# Mutations in a minibinder against a CdiI immunity protein

Target, a CdiI immunity protein domain-containing protein from Pseudomonadota (possibly one domain of it): MDDLSLLLTRFVSGEDTSLATADSLEVLLDEAYPDDEVVQNAVIALASYRPGGGPFLFDTSEIQRRLLRLRDYLSRRT

Starting design, a 91-residue minibinder: MDEYERLARSMSEDELQETKEQLQDVADERAAFAMRQYRRDIAEALEEGEDDEELERLYERFTRRLERLKDRFGFQIRLLQRVLQEKRRRQ

Folding the sequences together gives this model.
């Protein structure tokens, strides 16, 4: 299992929702899909992630929701 | 009027100040984490004998992350600062 798939699964499941994992996901996604606007929107959201949330920020559940949709999108992308 | 400006204008002076400080703290933490990850990546690449091409890739990845942080959080903090000062002038 590659690192991206592993970290996506861990974050979505709640096993690892740390800022370190979010940062690693941002880097891996940005590097793998630099020109994909759907992926880049998730990259931007990850950059604004804070577990407790706040104005202009995304909490854990919002990031999990976005990453779940992204995983489905990536599975259909050729 | 975009959604960020509408949200900022709905906040009290205390909320604006708190949000601005919160965003600055998040931006600082993210930048520090990016720097630590970059230093770790470089150290690992050197230990594994990676070439200059890999080292350059790691640097470009790191600078792209910093630029994204600067652009996003900088815009939001400046917006909050502007709205806060407008509210202070009206009082």
């Amino acid at each position: 299992m590659d690192d991206l798939s592993l970290l996506l699964t861990r974050f979505v499941s709640g096993e690892d929702t740390s800022l370190a994992t979010a940062d690693s996901l941002e880097v891996l996604l940005d590097e793998a899909y630099p020109d994909d606007e759907v992926v880049q929107n998730a990259v931007i959201a990850l950059a604004s992630y804070r577990p407790g949330g706040g104005p202009f920020l995304f909490d854990t559940s919002e990031i999990q929701r976005r990453l779940l949709r992204l995983r489905d999108y990536l599975s259909r992308r050729t | 009027m975009d959604e960020y400006e509408r949200l900022a204008r709905s906040m009290s002076e205390d909320e604006l100040q708190e949000t601005k400080e919160q965003l600055q703290d998040v931006a600082d933490e993210r930048a520090a984490f990016a720097m630590r990850q970059y230093r770790r990546d470089i150290a690992e690449a050197l230990e594994e004998g990676e070439d200059d091409e890999e080292l350059e890739r790691l640097y470009e990845r790191f600078t792209r992350r910093l630029e994204r942080l600067k652009d996003r959080f900088g815009f939001q903090i400046r917006l909050l600062q502007r709205v806060l000062q407008e509210k202070r002038r009206r009082q």

The site combined an acidic helical stretch of the target (D23, E26, D30, E31), a neighbouring helix bearing I44 and A47, and a loop carrying R50, P55, F56 and L57. In the starting model, arginines on binder helix 3 faced the acids, and all three binder helices met the loop. All structures and binding outcomes here came from computed models of the complex, and none was measured.

## Q76L

Q76L rendered the binder far more potent in predicted binding than the starting design. Position 76, on helix 3, lay against target F56 both before and after the mutation. Leucine probably suited the aromatic ring better than a polar amide, which is costly to bury without a hydrogen-bond partner. Binder T19 also gained contact with F56. Q76L was carried forward.

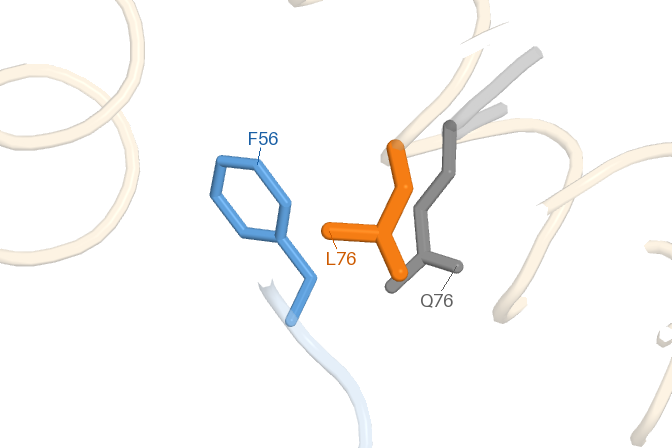
Q76L beside target F56, with the old side chain in gray, the new one in orange and the target in blue. Dashes in these pictures mark polar contacts in a single prediction; the text counts only contacts that most of the models share.

## R68E

Of the best design so far and the R68E variant, the former was the better predicted binder by a wide margin. R68, on helix 3, had formed salt bridges with target E26 and D30 and rested on V43 and I44. With glutamate, the binder could not be placed reliably on the target, plausibly because like charges repelled. R68 was kept.

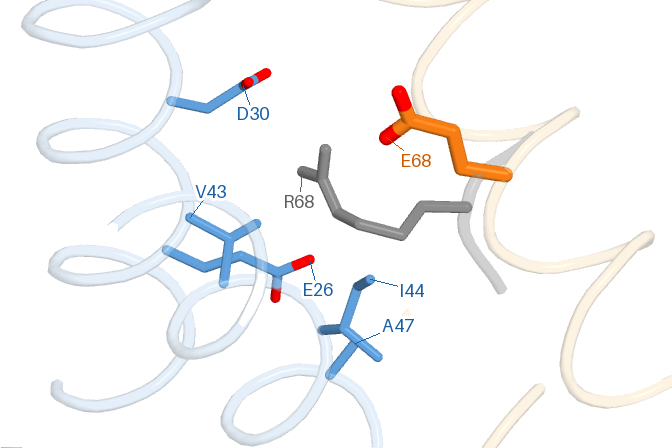
R68E with target E26, D30, V43, I44 and A47.

## F62L

Following F62L, the complex was predicted to be more stable. Neither side chain at this helix 3 position touched the target consistently. Elsewhere, binder F33 and R72 gained contacts with target A20 and I44 respectively, while binder L23 lost target F56. The contacts did not clearly explain the gain, which may have come from repacking within the binder. F62L joined Q76L.

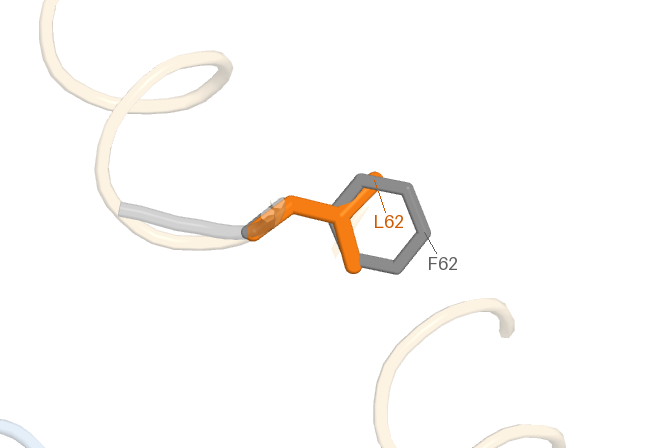
F62L, with no target residue near enough to draw.

## R68K

The R68K mutant was expected to bind less avidly than the best design so far. Lysine kept the salt bridge to target D30 but lost the one to E26, along with the packing against E26, V43, I44 and A47. Positive charge alone seemed insufficient: arginine's longer reach and broad guanidinium group probably let it span both acids. The mutation was dropped.

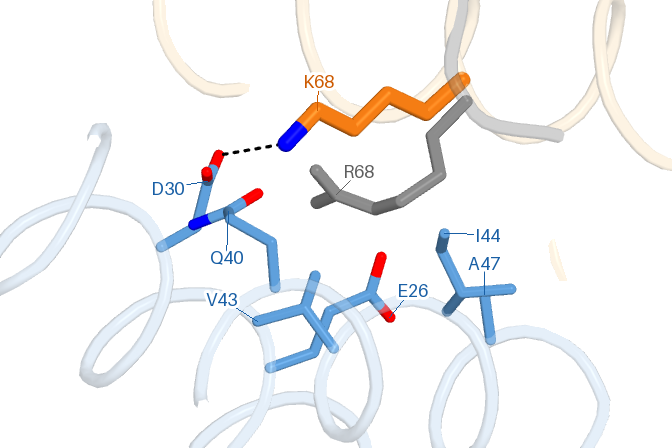
R68K with target E26, D30, Q40, V43, I44 and A47.

## L80V

The computed binding call for L80V was essentially no change. Valine on helix 3 touched target F56 as leucine had, and binder L23 regained its contact with that ring. A smaller aliphatic side chain appeared adequate but offered no advantage, so L80 stayed.

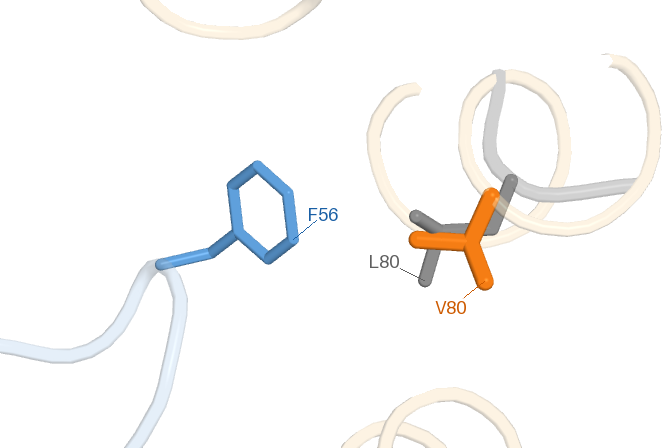
L80V beside target F56.

## L23F+R72A

L23F+R72A left the binder far less potent in predicted binding. L23, on helix 2, had rested against target L57, while R72, on helix 3, had touched target I44 and hydrogen-bonded to S48. The variant gave no dependable bound arrangement. Crowding by phenylalanine, loss of the arginine's contacts, or both could have been responsible. Neither mutation was kept.

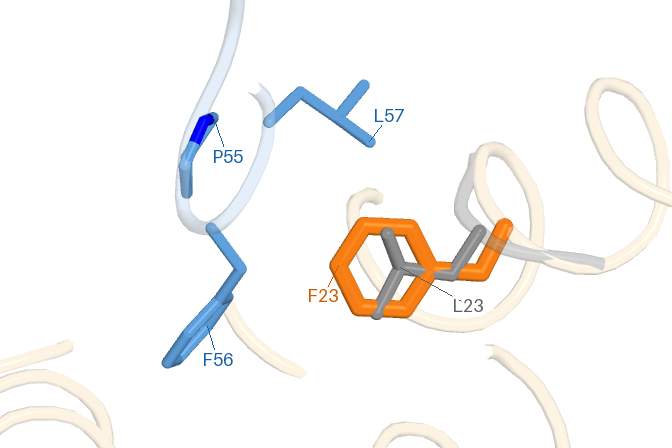
L23F with target P55, F56 and L57.

## Q22L+R64Y

Between Q22L+R64Y and the best design so far, the prediction strongly favored the existing design. Q22, on helix 2, had only grazed the target loop, and leucine there settled against R50 and L57. On helix 3, however, tyrosine replaced R64's salt bridge to target D30 with a marginal contact. Binder V26, R61 and R68 also lost some packing. The missing charge pair was a plausible cause, though neither mutation was tested alone. Both were dropped.

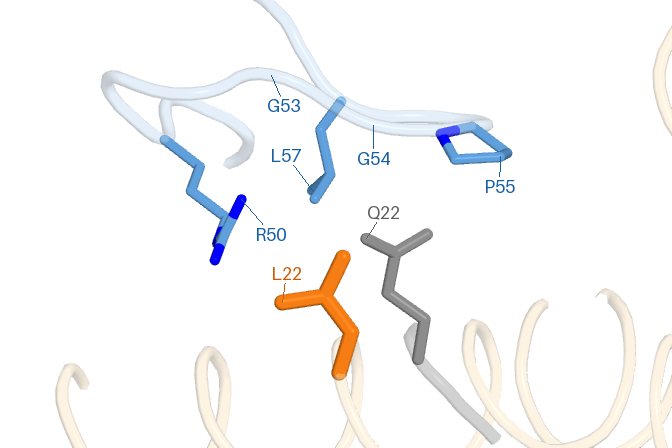
Q22L with target R50, G53, G54, P55 and L57.

## Q22N

After Q22N, the modelled complex was about equally stable. Glutamine had skimmed target R50, G53, G54, P55 and L57, whereas the shorter asparagine only brushed L57. Those glancing contacts apparently contributed little. Q22 was retained.

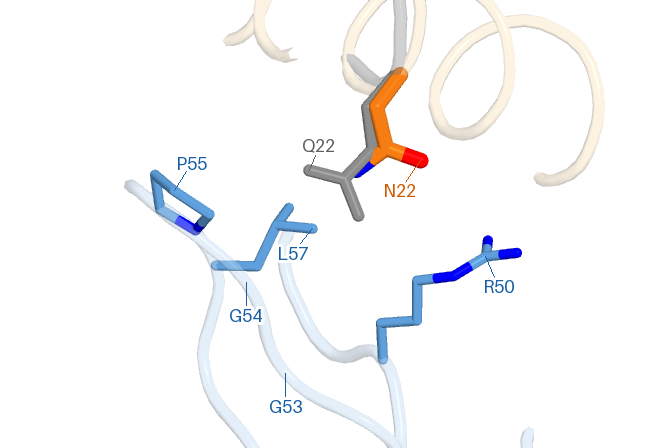
Q22N with target R50, G53, G54, P55 and L57.

## Q22D

The Q22D mutant was expected to bind about as avidly as the best design so far. Aspartate replaced glutamine's light contacts with a salt bridge to target R50, while binder R72 lost its packing on target I44. A new charge pair may barely repay the cost of shedding water, which could explain the flat result. The mutation was not adopted.

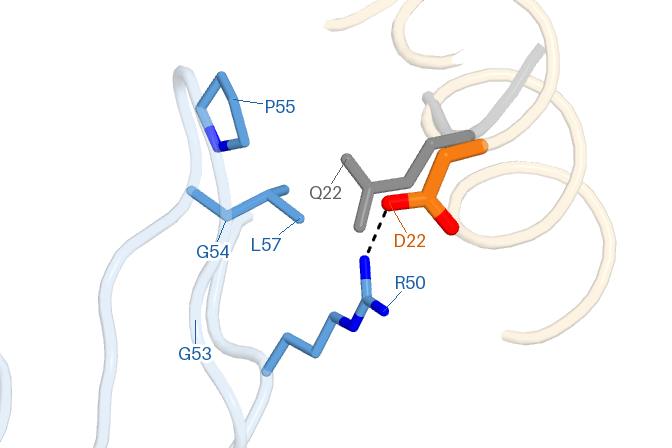
Q22D beside target R50 and loop residues G53, G54, P55 and L57.

## Y4D

For Y4D, the predicted binding call was a gain. Aspartate on helix 1 still touched target F56, as tyrosine had. Binder L23 regained F56, and binder R72 lost its hydrogen bond to target S48. The same L23 contact had returned in neutral and poorer variants, so the contacts left this gain unexplained. Y4D was carried forward with F62L and Q76L.

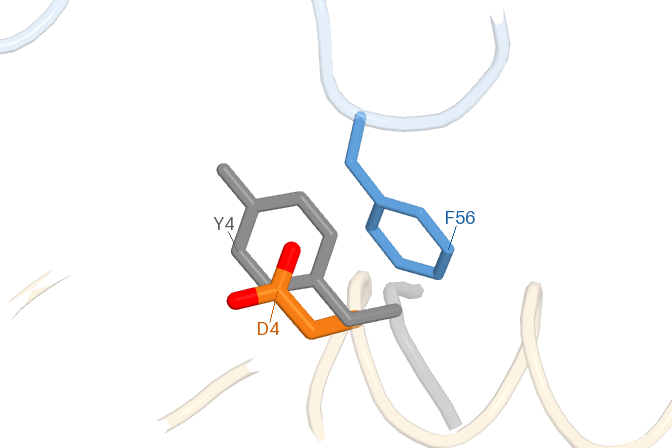
Y4D beside target F56.

## R30I+R64N

R30I+R64N made the binder far less potent at binding in the prediction. R30, on helix 2, had formed salt bridges with target D23 and E26, touched L19 and A47, and hydrogen-bonded to the backbone of L46, A47 and Y49. Binder R64 had paired with target D30. No reliable complex emerged, perhaps because two positive charges facing the acidic stretch disappeared together. The pair was discarded.

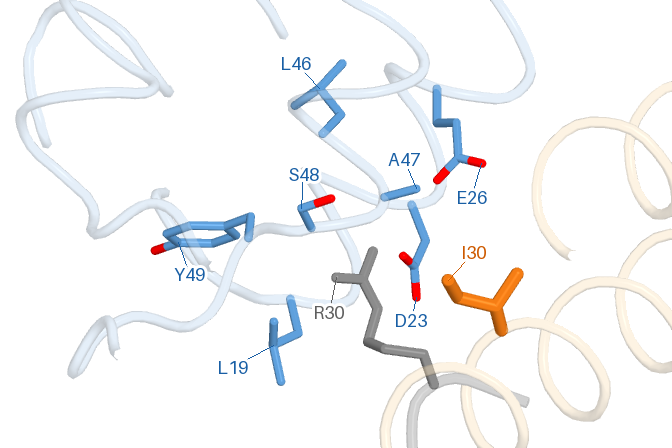
R30I with target L19, D23, E26 and L46 through Y49.

## R61Y+R68Y

Set against R61Y+R68Y, the best design so far remained much the better predicted binder. On helix 3, Y61 kept contact with target V27 but lost the salt bridge to E31. Binder Y68 still lay against target I44 and A47 but lost the bridges to E26 and D30. A new bridge from binder R65 to target E26 did not rescue the variant. Aromatic packing seemed a poor substitute for charge pairing here, and both arginines stayed.

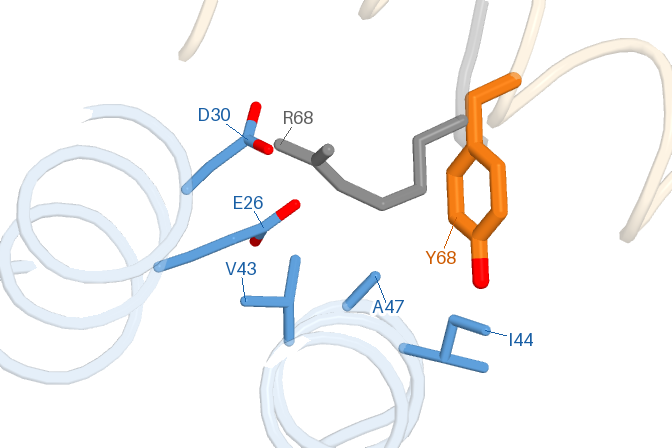
R68Y with target E26, D30, V43, I44 and A47.

## A8L+F73K

Following A8L+F73K, the computed complex was far less stable. Leucine on helix 1 reached target F56, which alanine had hardly touched. On helix 3, F73 had lain against target S48 and L57, whereas lysine found no consistent partner. Binder L23 and L80 also lost target L57 and F56 respectively. A charge in this nonpolar cluster may have disrupted it, although crowding by L8 could not be excluded. Neither mutation was kept.

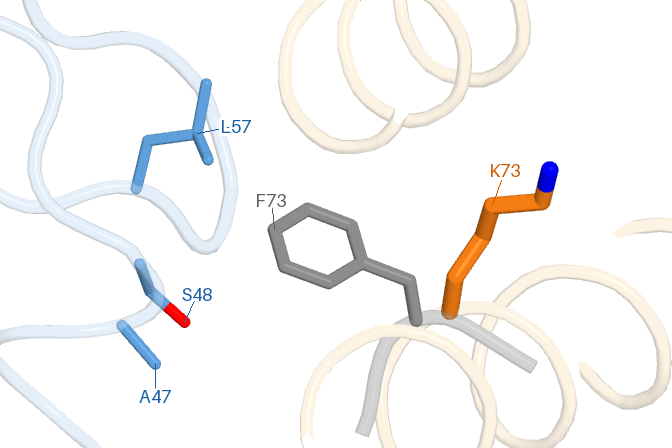
F73K with target A47, S48 and L57.

## L80F

The L80F mutant was predicted to bind less avidly than the best design so far. Phenylalanine maintained leucine's contact with target F56, but binder M11 lost target P55 and binder R72 lost target I44. Since valine had been tolerated, the larger ring probably fitted less well and disturbed packing elsewhere. L80 stayed.

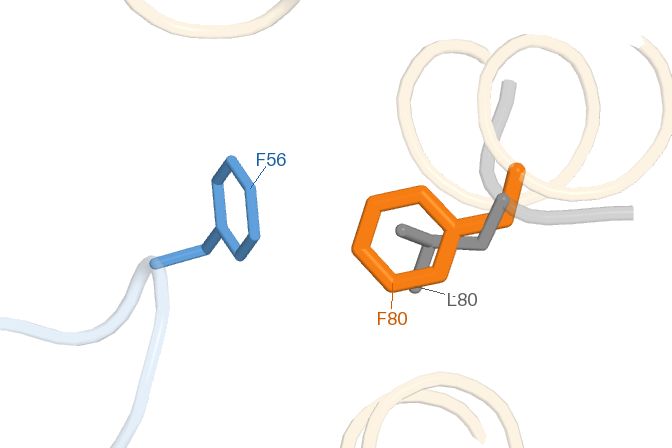
L80F beside target F56.

## L76V

The modelled binding call for L76V was no appreciable change. Valine preserved the contact with target F56, though binder R72 slipped off target I44. Together with Q76L, this suggested that nonpolar character mattered more than exact length at position 76. Leucine was retained.

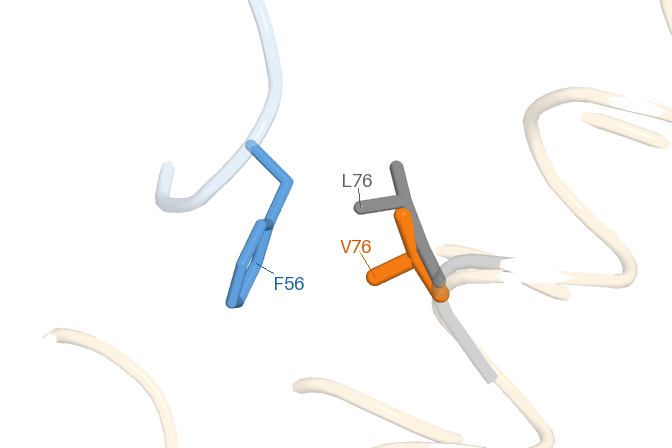
L76V beside target F56.

## V26Y

V26Y left the binder's predicted binding potency about where it was. Valine on helix 2 had touched target L57. Tyrosine kept that contact, added Y49 and R50, and hydrogen-bonded to the Y49 backbone. Meanwhile, binder R68 and R72 lost packing on target A47 and I44 respectively, which may have offset the additions. V26 stayed.

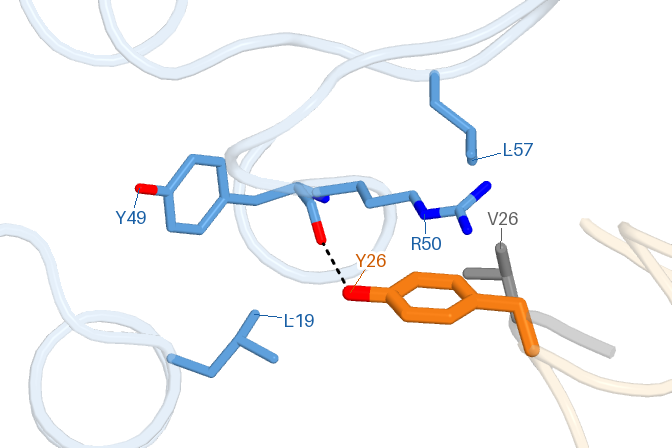
V26Y with target L19, Y49, R50 and L57.

## R30Y

Of R30Y and the best design so far, the latter was the better predicted binder. Tyrosine hydrogen-bonded to target E26 and lay against E26 and A47, but gave up arginine's salt bridges and backbone hydrogen bonds. Binder E29 gained a bridge to target R50. The bulky ring apparently replaced the arginine's network without enough compensation, and the mutation was dropped.

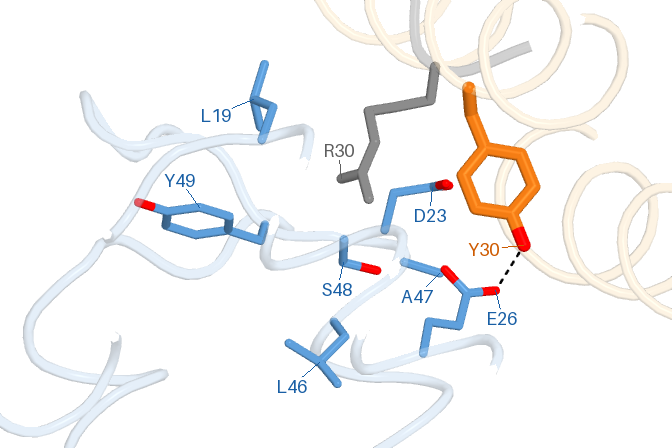
R30Y with target L19, D23, E26 and L46 through Y49.

## R30A+F33L

With R30A+F33L, the complex was predicted to be more stable. Alanine gave up R30's network and only grazed target E26 and A47, and the binder shifted on the target. Where F33, also on helix 2, had touched target L19, A20 and D23, leucine lay against D23, E26 and V27.

Binder L7 gained target P55, binder Q37 gained target V27, and binder E29 paired with target R50. In exchange, binder V26 lost target L57, and binder R61 lost target V27 and its bridge to E31. The smaller side chains may have allowed a better seating, but neither mutation could be credited alone. Both were kept.

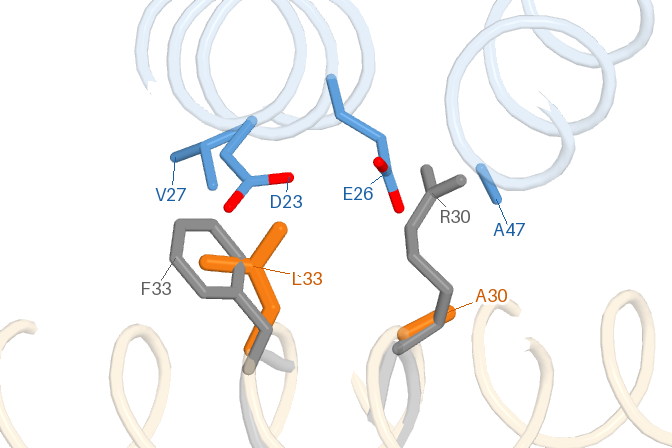
R30A+F33L with target D23, E26, V27 and A47, the old binder overlaid on the new pose.

## Y4D+R30A+F33L+F62L+Q76L

The best design overall: MDEDERLARSMSEDELQETKEQLQDVADEAAALAMRQYRRDIAEALEEGEDDEELERLYERLTRRLERLKDRFGFLIRLLQRVLQEKRRRQ

This design was predicted to bind far better than the start, and its interface was modelled with confidence. In the shifted arrangement, binder R64 paired with target D35, binder R65 paired with target E26, and binder R68 hydrogen-bonded to target Q40.

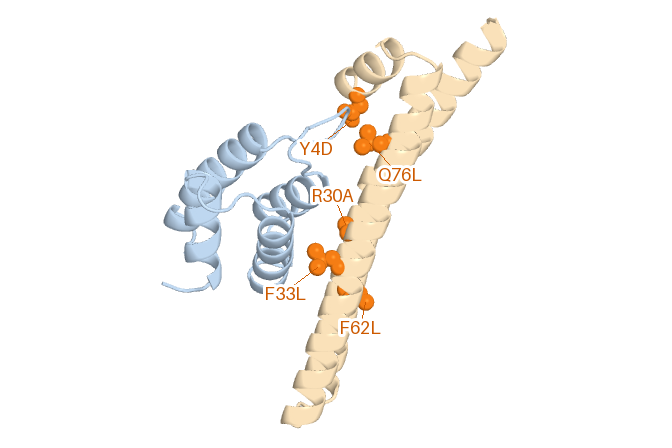
The final complex, with the target in pale blue, the binder in pale orange and side chains that differ from the start as orange spheres.

## What the predictions favored

Around target P55, F56 and L57, the predictions favored a largely nonpolar surface, supplied by binder L7, M11, T19, L23, L76 and L80. Leucine or valine served at positions 76 and 80, while glutamine at 76 and phenylalanine at 80 did worse. Position 4 was an exception, with aspartate preferred to tyrosine. Extra polar contacts from positions 22 and 26 brought no net benefit, and the pairs containing L23F or F73K fared badly.

Facing the target's acidic helical surface, the predictions favored keeping the helix 3 arginines at 61, 64, 65, 68 and 72. The evidence was firmest at 68, where lysine fell short and glutamate was far worse. Positions 61, 64 and 72 were changed only in pairs, 65 was never changed, and all these tests preceded the shift. On helix 2, the favored combination was a small alanine at 30 with leucine at 33, alongside E29 pairing with target R50. The changes to avoid were tyrosine at 30, added bulk or a lysine within the cluster around the target loop, and loss of positive charge opposite the target's acids.